# Shaping a nanobody against a Halobacillus DUF1878 protein

The target was a DUF1878 family protein from Halobacillus. Its site centred on a helix with exposed hydrophobic side chains and the loop that follows it.

Target sequence: MEREDSYKDLHFQVHLLLNVKEMKHYPFTQMVIKHGLTEAEYLETIRLFEELEHTYEQDQEDGLIDHSPLLIHFAGMLCYKMPVEATIMAMYEENIHPSLTDRLLKLIRI

Starting nanobody (VHH) sequence: QVQLQESGGGLVQAGGSLRLSCVASGRLDSSFVLVWFRQAPGKERKFVAAILGDKTDYAESVKGRFTISRDNAKNTVHLQMNSLKPEDTAVYYCHSRHLVFLEAYWGKGTQVTVSS

Computed backbone of the complex, before any changes:
């Protein structure tokens, strides 16, 4: 009973934080919270972006001009709780891997 | 709801070929990425290949040996697997997801066994 009230209060307190003005600068973080990612799912998502960033850097060094495999890999691997296009947009707006996410957004819009 | 059904798995000798198919019960338009994953016993699920429109991506371990393709008229995705190795032994899963909407589907998997 007291534990259930504590979890209810915690959910309310998190909701209040999500609505503070400063949270508009963290749309990816808001999305992680609103879609209920576990810590493991969050870390998996972060690792996916890190892997794709390394691939993107290598592809650019190699002079590759077709980056569509990055989008295809991201879309295939992204946690099922997260919408693909909206996640890329949110990460771009939060300035997480901005070069990569900008490229991915342009590939989706084609 | 879309349902995905894999077929074409089986037992094959090393160096042989198999062709996997994944048939969707509903229409998957060009906004869906279609993916093959595989999972060996006791291992985590691994990416194999994906297709979006006419563009493809492959895991390094299968490049040059596997080919993903789609037949939009039949609402089917294929994985042609050539030069099979014992290391390719796994349950192969078909997966689809929409680029915009929160919509994703999984098949139940098909067993591929490559004997030495």
């Amino acid at each position: 009973m007291e534990r259930e009230d504590s979890y209810k209060d915690l959910h309310f307190q998190v909701h209040l934080l999500l609505n503070v003005k400063e949270m508009k600068h963290y749309p990816f973080t808001q999305m992680v919270i609103k879609h209920g990612l576990t810590e493991a799912e969050y870390l998996e998502t972060i690792r996916l972006f890190e892997e794709l960033e390394h691939t993107y850097e290598q592809d650019q060094e190699d002079g590759l001009i077709d980056h569509s495999p990055l989008l295809i890999h991201f879309a295939g691997m992204l946690c099922y709780k997260m919408p693909v296009e909206a996640t890329i947009m949110a990460m771009y707006e939060e300035n997480i891997h901005p070069s990569l996410t900008d490229r991915l957004l342009k590939l989706i819009r084609i | 709801q879309v349902q995905l059904q894999e077929s074409g798995g089986g037992l094959v000798q090393a160096g042989g070929s198999l062709r996997l198919s994944c048939v969707a019960s509903g229409r998957l338009d060009s906004s869906f990425v279609l993916v093959w994953f595989r999972q060996a016993p006791g291992k985590e699920r691994k990416f194999v290949a994906a297709i979006l429109g006419d563009k493809t991506d492959y895991a390094e371990s299968v490049k040059g040996r596997f080919t993903i393709s789609r037949d939009n008229a039949k609402n089917t995705v294929h994985l042609q697997m050539n030069s099979l190795k014992p290391e390719d032994t796994a349950v192969y899963y078909c997966h689809s997801r929409h680029l915009v909407f929160l919509e994703a589907y999984w098949g139940k998997g098909t067993q591929v066994t490559v004997s030495s």

Residues are numbered sequentially along each chain, not by an antibody scheme. At the start, the binder's CDR1, CDR2 and framework residues F37 and F47 covered the target helix from S68 to M77, while CDR3 followed the target from L78 to E85. All structures and changes in binding were computed, and none was checked by experiment.

## CDR3 along the target loop

The first step was V100Y, at a CDR3 valine that only grazed target P83 and E85. The modelled interaction got stronger, and the edit was kept. The tyrosine lay against target E85 and I108 and hydrogen-bonded to the I108 backbone, while binder L99 also reached I108. The larger side chain probably filled space that valine had left empty.

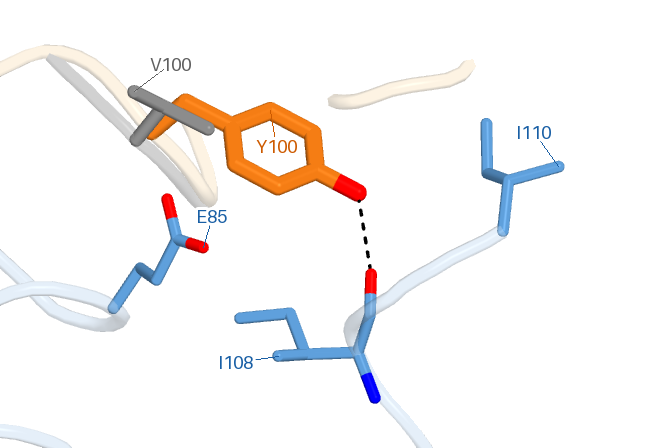
V100Y beside target E85, I108 and I110, with the old side chain gray, the new one orange and the target's residues blue. Dashes in these pictures mark polar contacts in a single prediction; a bond that most other predictions lack is treated as absent in the text.

Next came K55L+L99Q+L102K. Binder K55 had touched target S68, L99 had met target E85 and I108, and L102 had rested on target K81, M82 and P83. Predicted binding was about the same, so the edits were dropped. L55 added target I72, Q99 moved its backbone hydrogen bond from target E85 to V84, and K102 kept only target K81. Gains and losses may have cancelled.

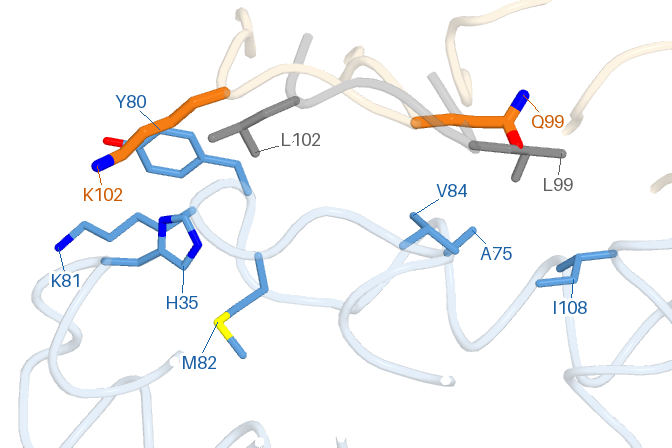
L102K and L99Q near target K81, M82, V84 and I108.

A104H replaced an alanine with no steady target contact. It left the modelled interaction essentially unchanged and was not kept. The histidine did reach target Y80, but that contact apparently added little.

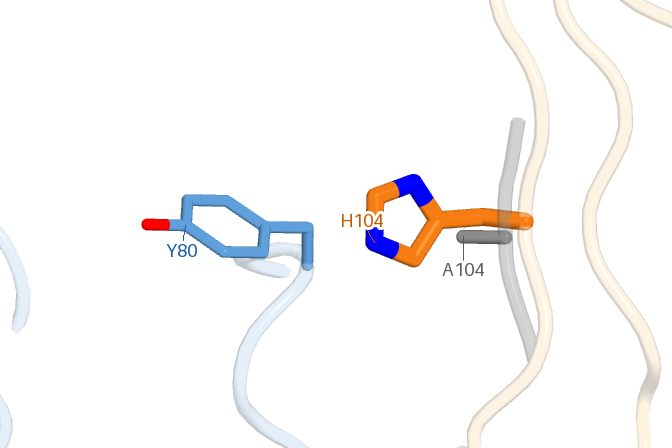
A104H beside target Y80.

## The helix face and the loop backbone

V33S changed a CDR1 valine that sat on target A75. The result was a far poorer predicted binder than the best design so far. Serine hardly reached A75, suggesting that this spot needs nonpolar bulk, which a small, water-loving side chain cannot supply.

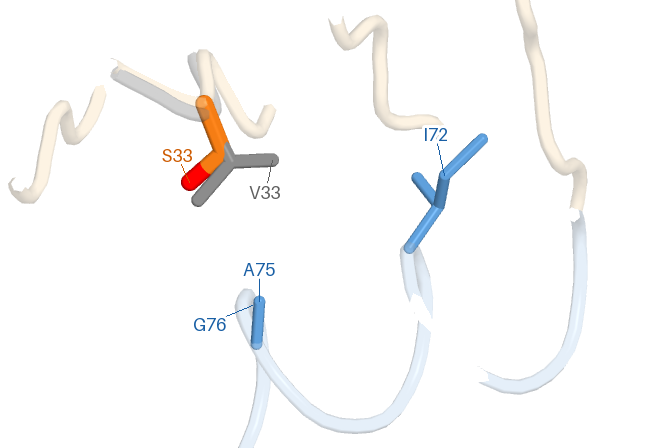
V33S opposite target I72, A75 and G76.

K55I+D57G+R97H+Y100E spanned the site. On the target, K55 had touched S68, D57 had met P69, I72 and H73, and Y100 had covered E85 and I108. Binder R97 had hydrogen-bonded to the target backbone at L78, C79 and M82. The combination was predicted to destabilize the complex severely, and no reliable pose emerged. Histidine is probably too short to replace arginine's bonds, though no single edit can be blamed.

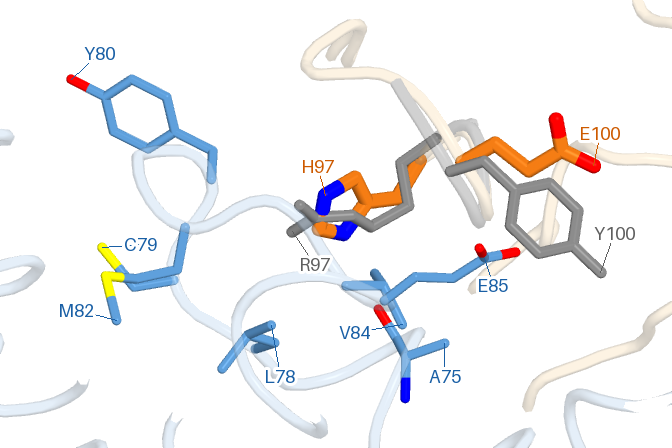
R97H and Y100E with target L78, C79, M82 and E85.

In V35I+I51P+L99T, the old valine had touched target G76, the isoleucine had brushed target I72, and the leucine had met target E85 and I108. The modelled interface deteriorated sharply, leaving no trustworthy contacts to read. Proline may have distorted the strand leading into CDR2, but the other edits could also have contributed.

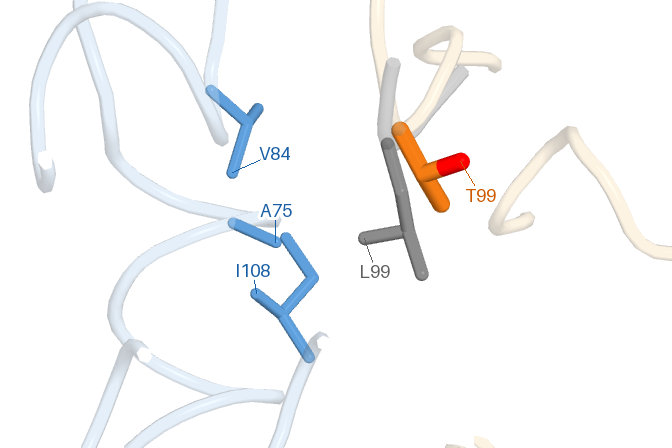
L99T laid onto the earlier design's pose, near target A75, V84 and I108.

The next step was K55F+H95L+L99R+L102F. Binder K55 had contacted target S68 and H95 had skimmed target G76, while the leucines had lain along target K81 to P83, E85 and I108. These edits were expected to hurt greatly, and the nanobody could not be placed with confidence. Crowding by larger side chains is one possible cause.

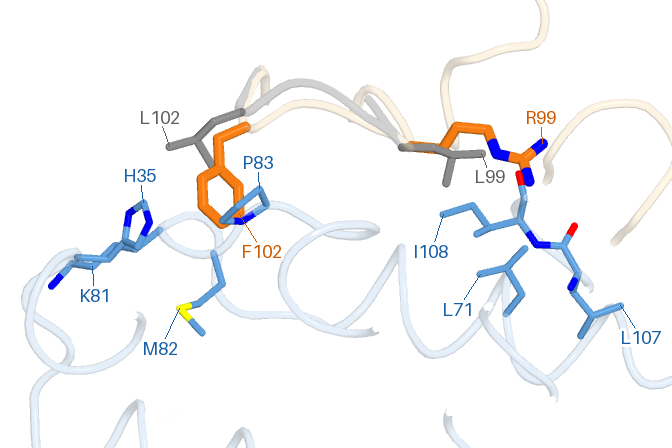
L102F and L99R laid onto the earlier design's pose, near target K81, M82, P83 and I108.

## Side chains facing target P83 and I108

I51V+L99I+L102Y altered the same two leucines, along with the isoleucine at the fringe of target I72. The modelled interaction got weaker. I99 preserved the old contacts, but Y102 lost target M82 and binder R97 lost target A75. A flat ring may fit this loop less well than leucine, although that edit was not tested alone.

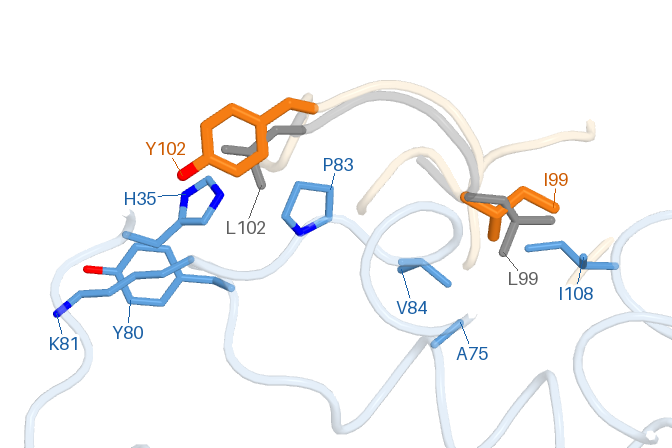
L99I and L102Y with target K81, P83, V84 and I108.

Y100F removed the hydroxyl from the tyrosine that lay on target E85 and I108 and bonded to the I108 backbone. Predicted binding held steady, and tyrosine stayed. Phenylalanine lost the hydrogen bond but kept the packing, so the earlier gain probably came mostly from the ring.

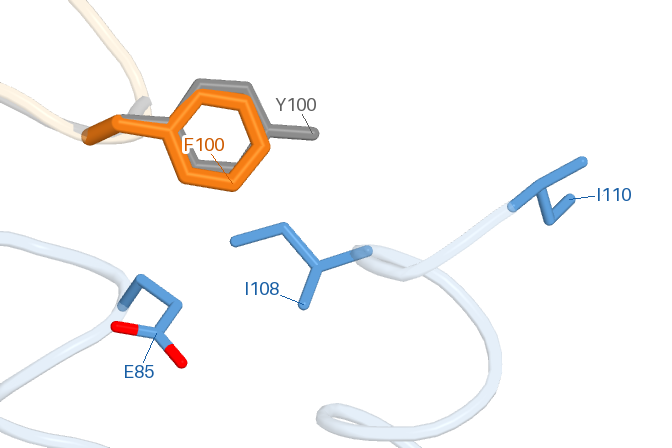
Y100F beside target E85, I108 and I110.

## CDR1, CDR2 and the edges of CDR3

The best design so far still carried only V100Y when G53R+D57L+F101P was tried. Of the old residues, only D57 had steadily engaged the target, touching P69 and I72 and hydrogen-bonding to H73. This variant was a better predicted binder, and all three edits were carried forward. L57 lay against target I72 and H73, while R53 and P101 made no steady contact. Leucine may suit this partly hydrophobic patch because burying a charge is costly, and proline may stiffen CDR3, but their effects were not separated.

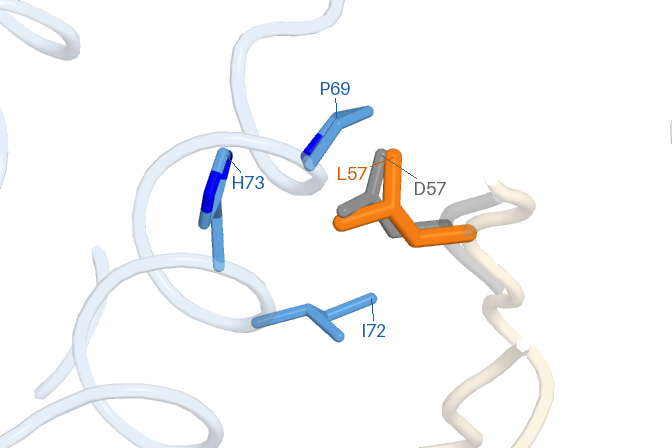
D57L against target P69, I72 and H73.

R53G+H98N+Y100F+A104H followed. Binder R53 and A104 had lacked steady partners, H98 had grazed target V84, and Y100 had covered target E85 and I108. The set was predicted to destabilize the complex and was discarded. F100 lost its hydrogen bond, while H104 gained one to target Y80, so the contacts offer no clear explanation. Since Y100F and A104H had each been neutral earlier, suspicion falls on R53G, H98N or the combination.

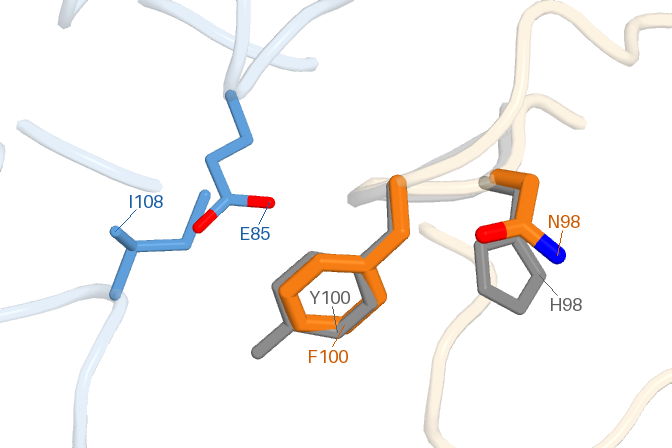
Y100F and H98N with target E85 and I108.

In L28I+V33I+Y58F+A104H, only V33 had held a steady contact, with target A75. The modelled interface improved, making this the best design so far. I33 spanned target I72 and A75, H104 leaned on target Y80 and bonded to its backbone, and I28 and F58 had no steady partner. Elsewhere, binder L52 reached target L71 and binder R53 bonded to the target I108 backbone. Extra nonpolar bulk at position 33 would fit the serine result, though the credit belongs to the set.

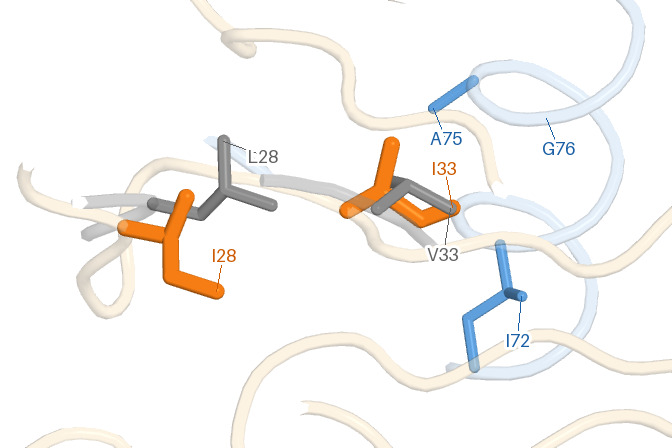
V33I and L28I, with target I72, A75 and G76.

F32W enlarged a CDR1 ring that had no regular contact with the target. It was expected neither to help nor to hurt, and was left out. Tryptophan found no partner either, which probably explains the indifference.

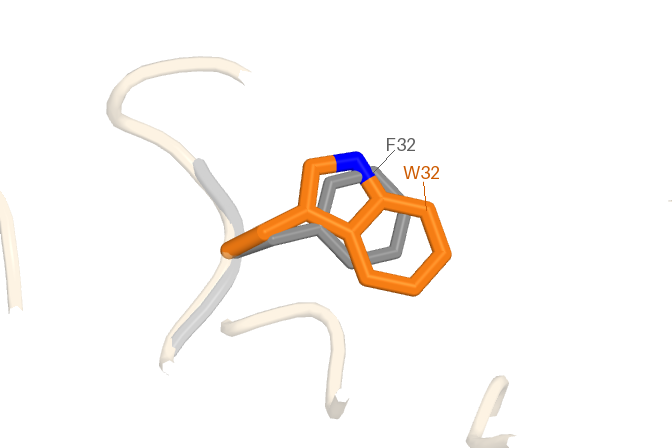
F32W, with no target residue close enough to be drawn.

## Contacts from target I72 to P83

I33P+T56F+R97I+L102Y involved all three CDRs. Binder I33 had covered target I72 and A75, T56 had brushed I72, R97 had bonded to the target backbone at A75, L78, C79 and M82, and L102 had rested on target K81 to P83. The modelled interaction became far weaker, with no dependable pose. Isoleucine cannot make arginine's side-chain hydrogen bonds, and proline may have bent CDR1, so several causes are plausible.

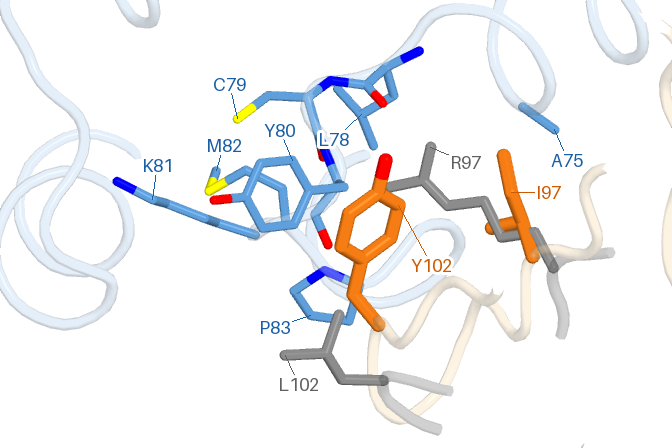
R97I and L102Y laid onto the earlier design's pose, near target A75 and L78 to P83.

L52Y+L57K+L102A+H104L replaced the binder leucines covering target L71 to H73 and K81 to P83, plus the histidine on target Y80. It gave a much poorer predicted binder whose placement was uncertain. Adding bulk and charge against the helix while trimming the loop contact may have spoiled both patches.

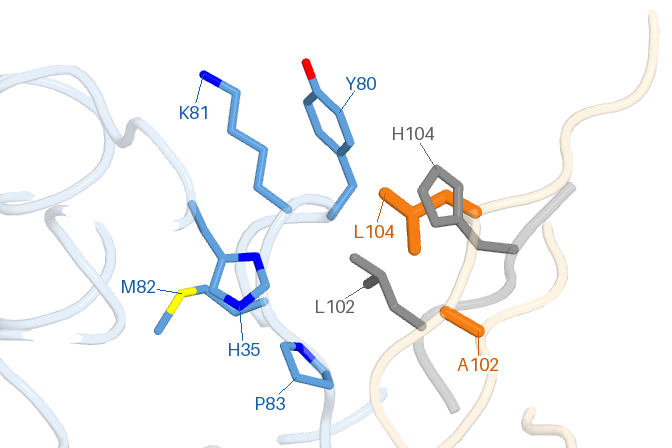
L102A and H104L laid onto the earlier design's pose, near target Y80, K81, M82 and P83.

T56A shortened a CDR2 threonine that only skimmed target I72. The modelled interface was no better or worse, and threonine remained. Alanine made the same glancing contact, suggesting that threonine contributed little there.

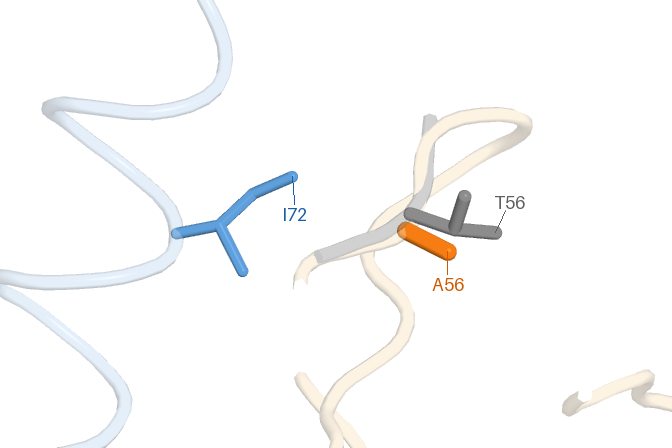
T56A beside target I72.

## The whole interface

The best design overall carried L28I+V33I+G53R+D57L+Y58F+V100Y+F101P+A104H. It was a far better predicted binder than the start, with a confidently modelled interface.

Final sequence: QVQLQESGGGLVQAGGSLRLSCVASGRIDSSFILVWFRQAPGKERKFVAAILRDKTLFAESVKGRFTISRDNAKNTVHLQMNSLKPEDTAVYYCHSRHLYPLEHYWGKGTQVTVSS

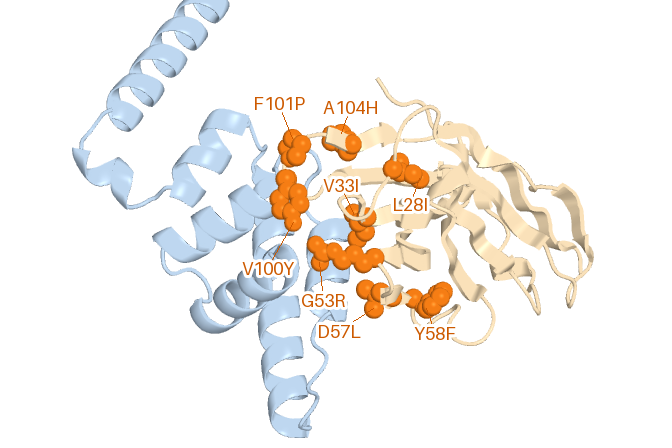
The whole final complex, with the target pale blue, the binder pale orange and side chains that differ from the start as orange spheres.

The predictions favored a hydrophobic cover for the target helix: binder I33 on I72 and A75, binder L52 and L57 across L71 to H73, and framework F37 and F47 on M77. Along the target loop, they favored keeping binder R97 to hydrogen-bond to the backbone and L102 to lie over target K81 to P83. Near target E85 and I108, they favored an aromatic ring at binder position 100, with or without a hydroxyl, beside L99.

The clearest thing to avoid was a small polar residue at binder position 33. Combinations that replaced R97 or put proline at position 33 or 51 also fared very badly in the predictions, although those edits were never isolated.